The binder covered a mixed surface on a phospho-sugar glycosidase domain-containing protein from Bacillota, where acidic side chains lay beside a largely nonpolar stretch of helix, a strand edge and several loops. The starting design was a 90-residue minibinder that faced this surface mainly with its five strands. Every structure and binding effect described here was predicted by computation, not measured.

Target sequence: MITLNMVDDIIISNCYPSAQELAELKDLDCQLVTFDVQSLIELPKIEKKILFEELHFHRGDINEYMIRSTQSRVKYKGYHFDVLHTPEIIHKGDIVIESSEYGHYAGELQIALKDMKNSGMSNVVGRIKDEEIMILDYIKPWQKFRLREIKESTCCI

Starting binder sequence: MDMTIKERKTSDNDFKVFITVKEEITEKEGEEVIERGIRILREVVEKVGSPNVFVEAIVHFRLKSGIPKLVILKLLRNDGRIYAMIFSKN

Computed backbone of the complex, before any changes:
Amino acid sequence: MITLNMVDDIIISNCYPSAQELAELKDLDCQLVTFDVQSLIELPKIEKKILFEELHFHRGDINEYMIRSTQSRVKYKGYHFDVLHTPEIIHKGDIVIESSEYGHYAGELQIALKDMKNSGMSNVVGRIKDEEIMILDYIKPWQKFRLREIKESTCCI
Amino acid sequence: MDMTIKERKTSDNDFKVFITVKEEITEKEGEEVIERGIRILREVVEKVGSPNVFVEAIVHFRLKSGIPKLVILKLLRNDGRIYAMIFSKN
Repeated sequence: MITLNMVDDIIISNCYPSAQELAELKDLDCQLVTFDVQSLIELPKIEKKILFEELHFHRGDINEYMIRSTQSRVKYKGYHFDVLHTPEIIHKGDIVIESSEYGHYAGELQIALKDMKNSGMSNVVGRIKDEEIMILDYIKPWQKFRLREIKESTCCI
Repeated sequence: MDMTIKERKTSDNDFKVFITVKEEITEKEGEEVIERGIRILREVVEKVGSPNVFVEAIVHFRLKSGIPKLVILKLLRNDGRIYAMIFSKN
């Protein structure tokens, strides 16, 4: 049985939160999925903020091919998103920021759920680490997530 | 049980642990895997010794019923306070 009945406001070595504290923390932190992402290209400052500094939500739209996070499109309306890196195939686990050539979708962050062809307008800017790609199969509408840049290192502790 | 455990250091004070059980298991065995994940997180936090450490375990297994389970465990030491969080994605 998981021990969920202790939390210390000071320090308790190996303590666990109380059931009430855990429930409150679950609502805040357990709803957040953090993906480790390898950056694929150098990005302008704003686009790097979209990728690694902002909180994202899976929009509820029906889309078999992409998880869409649309808030950056609104927040950075008016910013010009140059075409930067548009490989012919977008692979499952690739992260896209739409260029301004895509029209009103410019600046939207997306995560590919399946392999697909690139229109030539979608910048593939990062890729979820291989061990975490399967997590995408469990992401439901409105799932809160963020992306964290990792340095390339496969060595473990 | 047949499982893999892989650890990734993402920064000086941020770690991930990936625990995947390769065989289908009972619910009780699943609880044991989750508890083992918690113990591993505690060990990482104790070993690092920093006042600020974040450790996350991604526990993936399939029950004998065929139901897949993804359990995310988080342990945070922040300025001496320790918080633990557990949730299942299905």

At the start, the binder's first two strands met the target's Asp36, Glu131, Glu132 and Arg148. Its third and fourth strands covered the target's Met134, Ile135 and Tyr138, and its fifth reached Leu25 and Cys30. Each step introduced substitutions into the binder and was compared with the running best, initially the starting design.

In step 1, R8K in the first strand sharply decreased predicted affinity. Arg8 had formed salt bridges with the target's Asp36, Glu131 and Glu132 and rested against Lys129. The variant could not be placed reliably on the target. Lysine kept the charge, so the loss suggested a need for arginine's broad guanidinium group, which can engage several carboxylates at once.

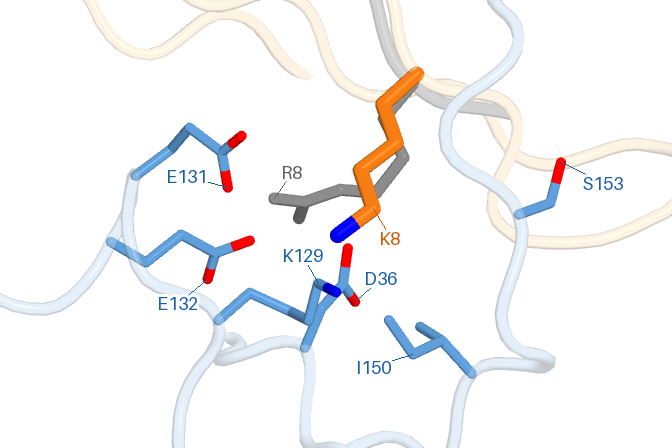
R8K is overlaid on the earlier pose near target Asp36, Lys129, Glu131 and Glu132, with the old side chain gray, the new one orange and target residues blue. The close-ups each come from a single predicted structure, whose polar contacts are dashed; the discussion ignores those that don't recur across predictions.

Step 2, L70V in the fourth strand, gave a poorer predicted binder. Leu70 had lain against the target's Met134, Ile135 and Tyr138, whereas the shorter valine missed Ile135, and the binder's His60 stopped packing against Tyr138. New contacts elsewhere apparently did not make up for thinner coverage of this nonpolar patch.

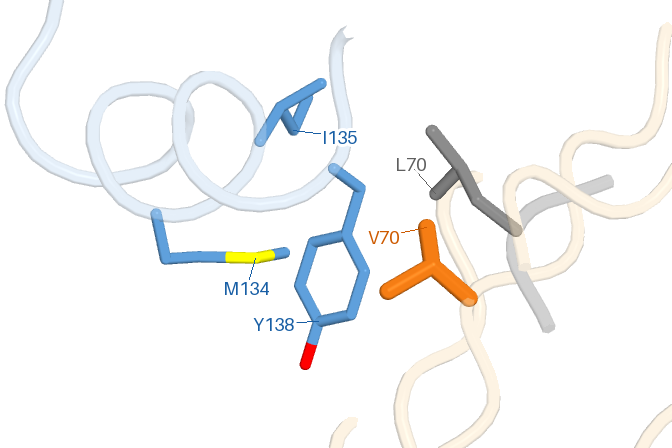
L70V is shown with target Met134, Ile135 and Tyr138.

With E7A/R42Q/E56L/L70I in step 3, predicted binding was greatly reduced, and no dependable complex emerged. The binder's Glu7 (first strand) and Arg42 (helix) had made no persistent target contact, and Glu56 (third strand) had only grazed the target's Thr34. Isoleucine, which branches nearer the backbone, may have fitted the nonpolar patch less well than Leu70, but its effect was not isolated.

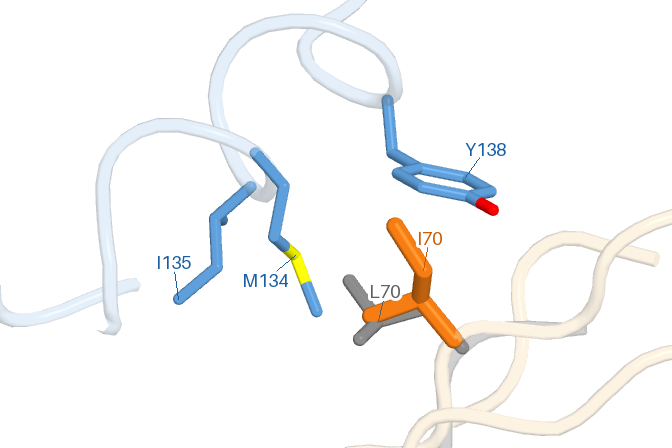
L70I is overlaid on the earlier pose beside target Met134, Ile135 and Tyr138.

In step 4, T10I in the first strand increased predicted affinity and became the running best. Like threonine, isoleucine touched the target's Arg148 and Ile150. Its larger, wholly nonpolar side chain probably suited Ile150 and the aliphatic stem of Arg148 better. Elsewhere, the binder's Phe54 and Lys74 gained contacts with the target's Asp27, and Leu76 reached Leu25.

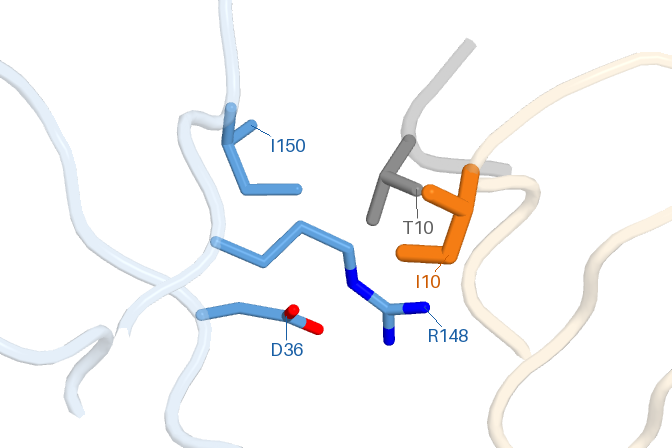
T10I is shown with target Asp36, Arg148 and Ile150.

H60Y, in the third strand, was expected to hurt binding in step 5. His60 had contacted the target's Met134 and Tyr138 and hydrogen-bonded to the latter. Tyrosine retained the packing without the hydrogen bond, suggesting that the smaller ring placed its polar atoms better. Some fifth-strand contacts also disappeared.

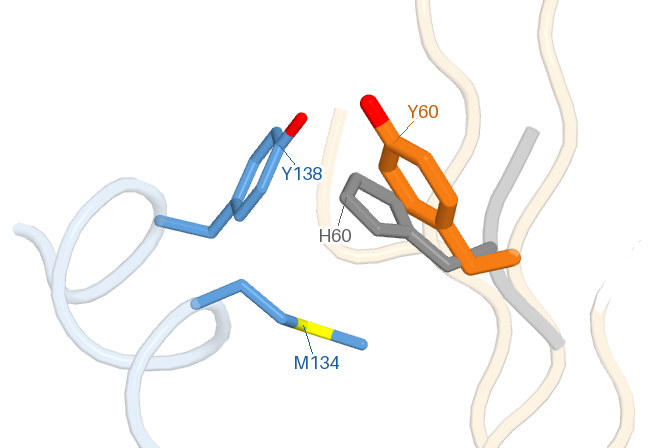
H60Y is shown with target Met134 and Tyr138.

Step 6 introduced F54R/E56I/F61L/S88T, and predicted affinity decreased. In the third strand, Phe54 had rested against the target's Asp27, while the new arginine sat near the target's Arg148, where repulsion was plausible. Positions 56, 61 and 88 had little or no target contact before or after. The binder's Lys74 and Ala84 also lost backbone hydrogen bonds to the target, and no single substitution could be held responsible.

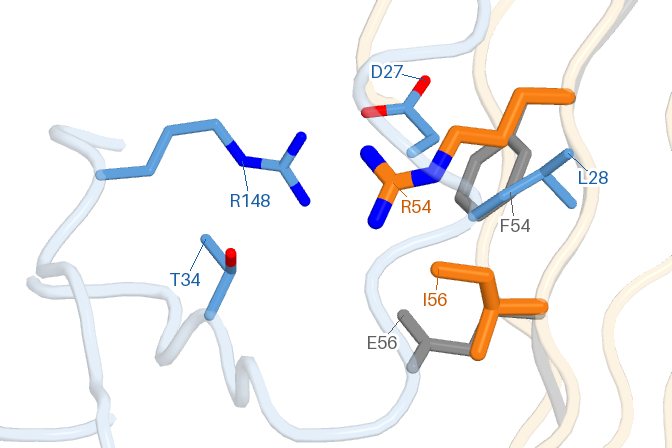
F54R and E56I are shown with target Asp27, Leu28, Thr34 and Arg148.

K16F/E31D/Y83K/A84L made a much poorer predicted binder in step 7, with no credible placement on the target. Lys16, in the second strand, had formed salt bridges with the target's Asp36 and Glu132 and a hydrogen bond to the Thr34 backbone, which phenylalanine's side chain could not supply. In the fifth strand, Tyr83 had covered the target's Cys15, Pro17, Leu25 and Leu28, and Ala84 had paired with the Ile12 backbone. Helical Glu31 was peripheral. Lost charge pairing, a new charge against nonpolar residues and crowding at position 84 could each have contributed.

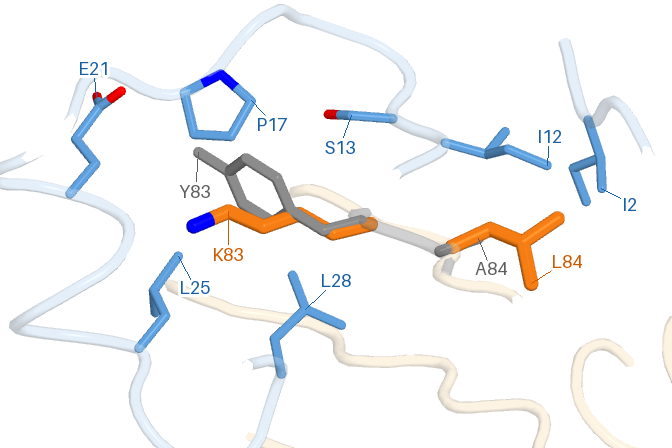
Y83K and A84L are overlaid on the earlier pose near target Ile12, Pro17, Leu25 and Leu28.

Predicted binding was reduced by F54L in step 8. Leucine did not maintain the contact that Phe54 had made with the target's Asp27, and the binder's Lys74 lost its contacts with Asp27 and Leu28. Together with the earlier arginine variant, this suggested that the aromatic ring helped seat the binder against this loop.

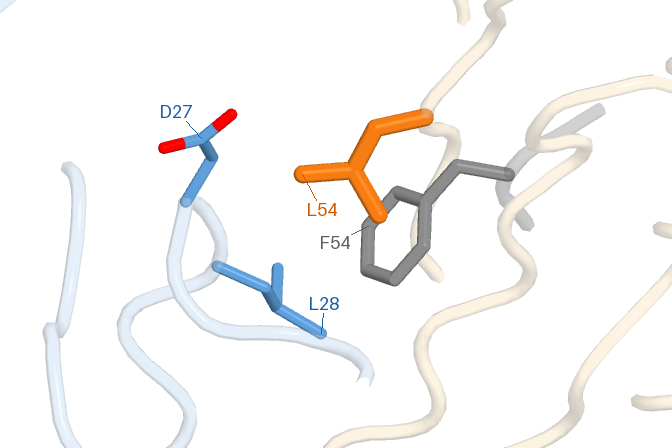
F54L is shown with target Asp27 and Leu28.

In step 9, K6M in the first strand left predicted binding essentially unchanged and was not retained. Methionine exchanged the salt bridge from Lys6 to the target's Glu131 for packing against Glu131 and Thr154, while the binder shifted and lost some fifth-strand contacts. That salt bridge therefore appeared replaceable.

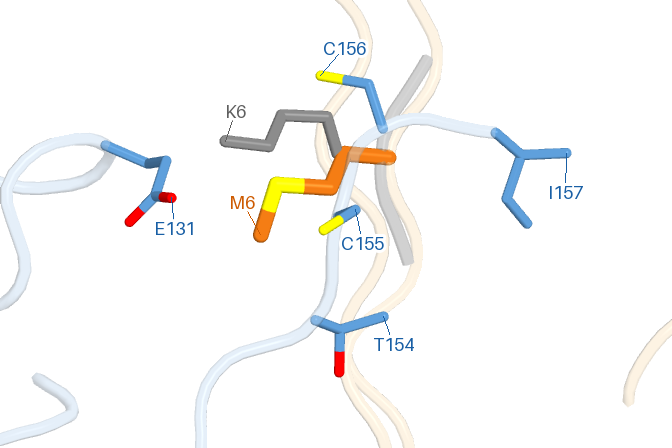
K6M is shown with target Glu131 and Thr154, with the earlier binder overlaid on the new pose.

Step 10 combined I38L/K74R/M85Q/K89L, which improved predicted binding and became the running best. In the fourth strand, Arg74 kept the lysine's contact with the target's Leu28 and its hydrogen bond to the Leu32 backbone, though not those to Asp27 and Asp29. In the fifth, Gln85 stayed against Leu28 and Cys30, left Ile11 and added a hydrogen bond to the Leu28 backbone that methionine could not donate. In the terminal loop, Leu89 gave up a hydrogen bond to the target's Gln143 but touched Val33 as well as Tyr138. Helical position 38 remained marginal. The new hydrogen bond and nonpolar contact were plausible contributors, although the gain belonged to the set.

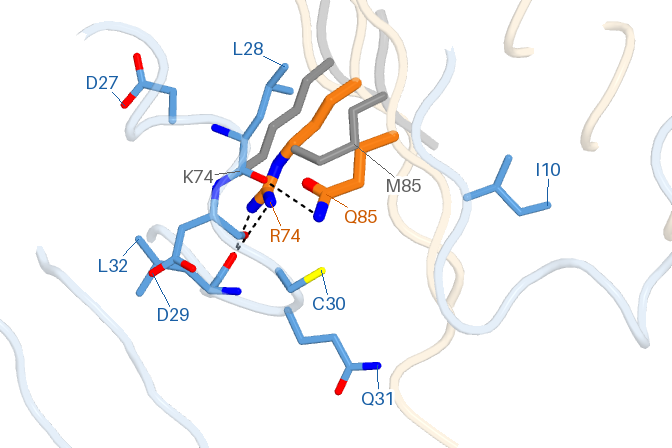
M85Q and K74R are shown with target Asp27, Leu28, Asp29, Cys30 and Leu32.

R8H was expected to hurt in step 11. Histidine hydrogen-bonded to the target's Lys129 and touched Glu131, but the salt bridges to Asp36, Glu131 and Glu132 vanished and the binder moved. Histidine is short and mostly neutral, so this result and the lysine variant together pointed to a need for both arginine's charge and its shape.

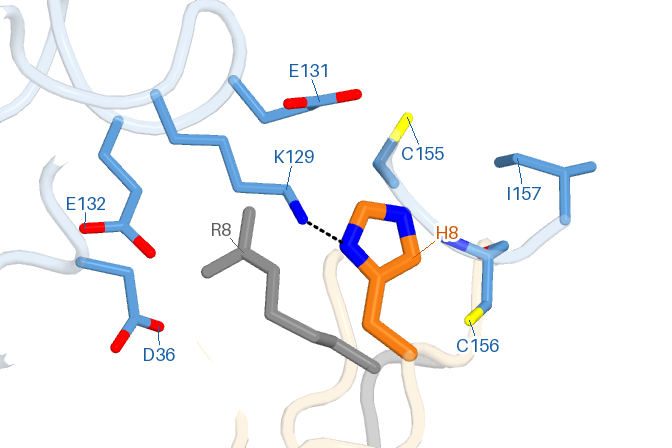
R8H is shown with target Asp36, Lys129, Glu131 and Glu132.

Predicted affinity decreased steeply in step 12, with L38R/R74E/L76F/F87V. Glu74, unable to donate a side-chain hydrogen bond, lost the link to the target's Leu32 backbone. Phe76, in the same strand, lost leucine's contacts with the target's Leu25 and Leu28. Val87 touched Cys30 in place of Gln31, and Arg38 only skimmed Thr3 and Asp9. The binder shifted, perhaps because its hold on this region had weakened in several places at once.

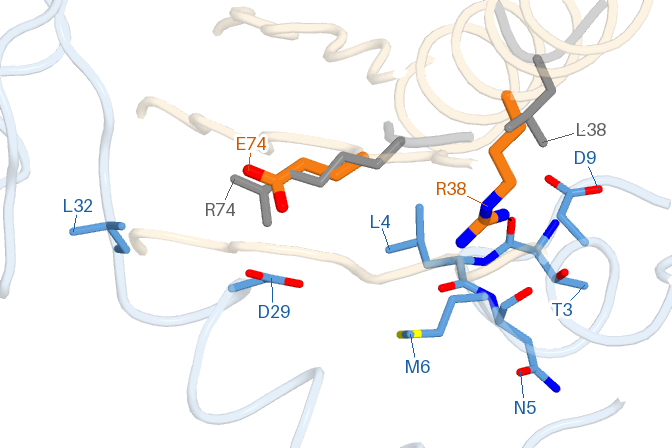
R74E and L38R are shown with target Thr3, Asp9, Asp29 and Leu32.

Step 13 placed N90Y at the binder's C terminus and yielded a poorer predicted binder. Both side chains lay against the target's Tyr138, so the ring gained no new partner, and the binder's Ile86 lost touch with the target's Ile2. These contacts did not clearly explain the decline.

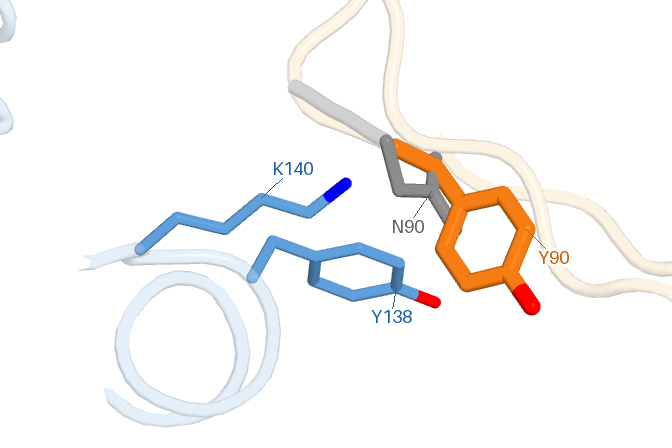
N90Y is shown with target Tyr138 and Lys140.

In step 14, P68L/L70N/N78F/N90E was expected to hurt severely, and the binder's position became uncertain. Pro68, Leu70 and Asn90 had all contacted the target's Tyr138, while Asn78, in the fourth strand, had touched Leu25. Placing polar asparagine against the target's Met134 and Ile135 was a likely liability, consistent with the other replacements of Leu70, but the accompanying substitutions prevented firm attribution.

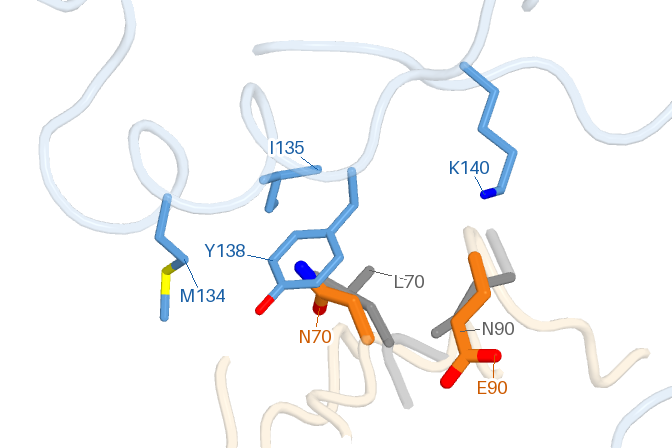
L70N and N90E are overlaid on the earlier pose near target Met134, Ile135, Tyr138 and Lys140.

K22N/E46D/P68S/L75M increased predicted affinity in step 15 and became the running best. Positions 22 (loop) and 46 (helix) made no lasting target contact before or after. In the fourth strand, Ser68 touched the target's Tyr138 more lightly than proline had, and Met75 just reached Val7. The contacts did not account for the gain, although replacing proline within a strand might have favored the binder's own fold.

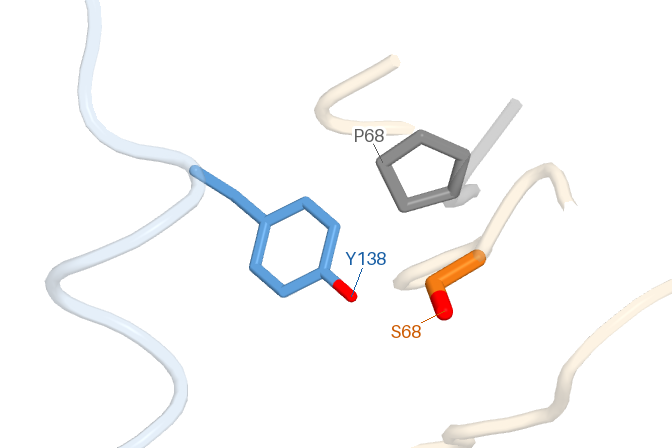
P68S is shown with target Tyr138.

This design was the best overall and a far better predicted binder than the start, with a confidently modelled interface. It carried T10I, I38L/K74R/M85Q/K89L and K22N/E46D/P68S/L75M.

Final binder sequence: MDMTIKERKISDNDFKVFITVNEEITEKEGEEVIERGLRILREVVDKVGSPNVFVEAIVHFRLKSGISKLVILRMLRNDGRIYAQIFSLN

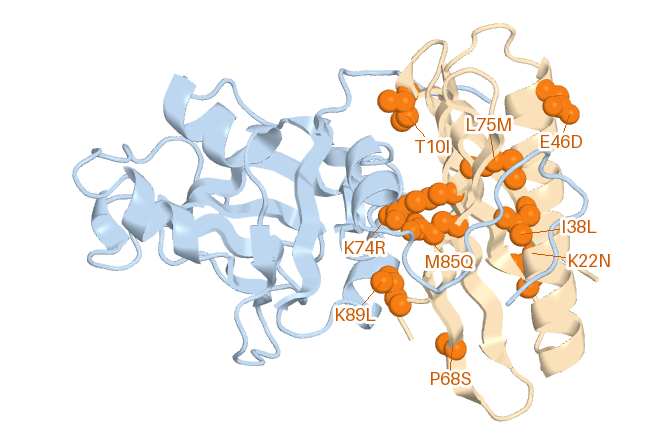
The final complex is shown with the target pale blue, the binder pale orange and side chains that differ from the start as orange spheres.

The predictions favored a binder that met the target's Asp36, Glu131 and Glu132 with arginine at position 8, supported by Lys16, and placed nonpolar Ile10 against Arg148 and Ile150. Over the target's Met134, Ile135 and Tyr138, they favored full-length leucine at position 70 and a hydrogen-bonding histidine at 60. Along the target's Leu25 to Val33 segment, they favored an aromatic ring at 54 and, on evidence from combined substitutions only, hydrogen-bond donors at 74 and 85 with hydrophobic coverage from Leu76, Tyr83 and Leu89. The changes to avoid were replacing Arg8, even with lysine, shortening Leu70, substituting leucine for Phe54, and introducing tyrosine at 60 or 90. Sets that put polar or charged groups on the nonpolar patches, or an acid at 74, were also disfavored.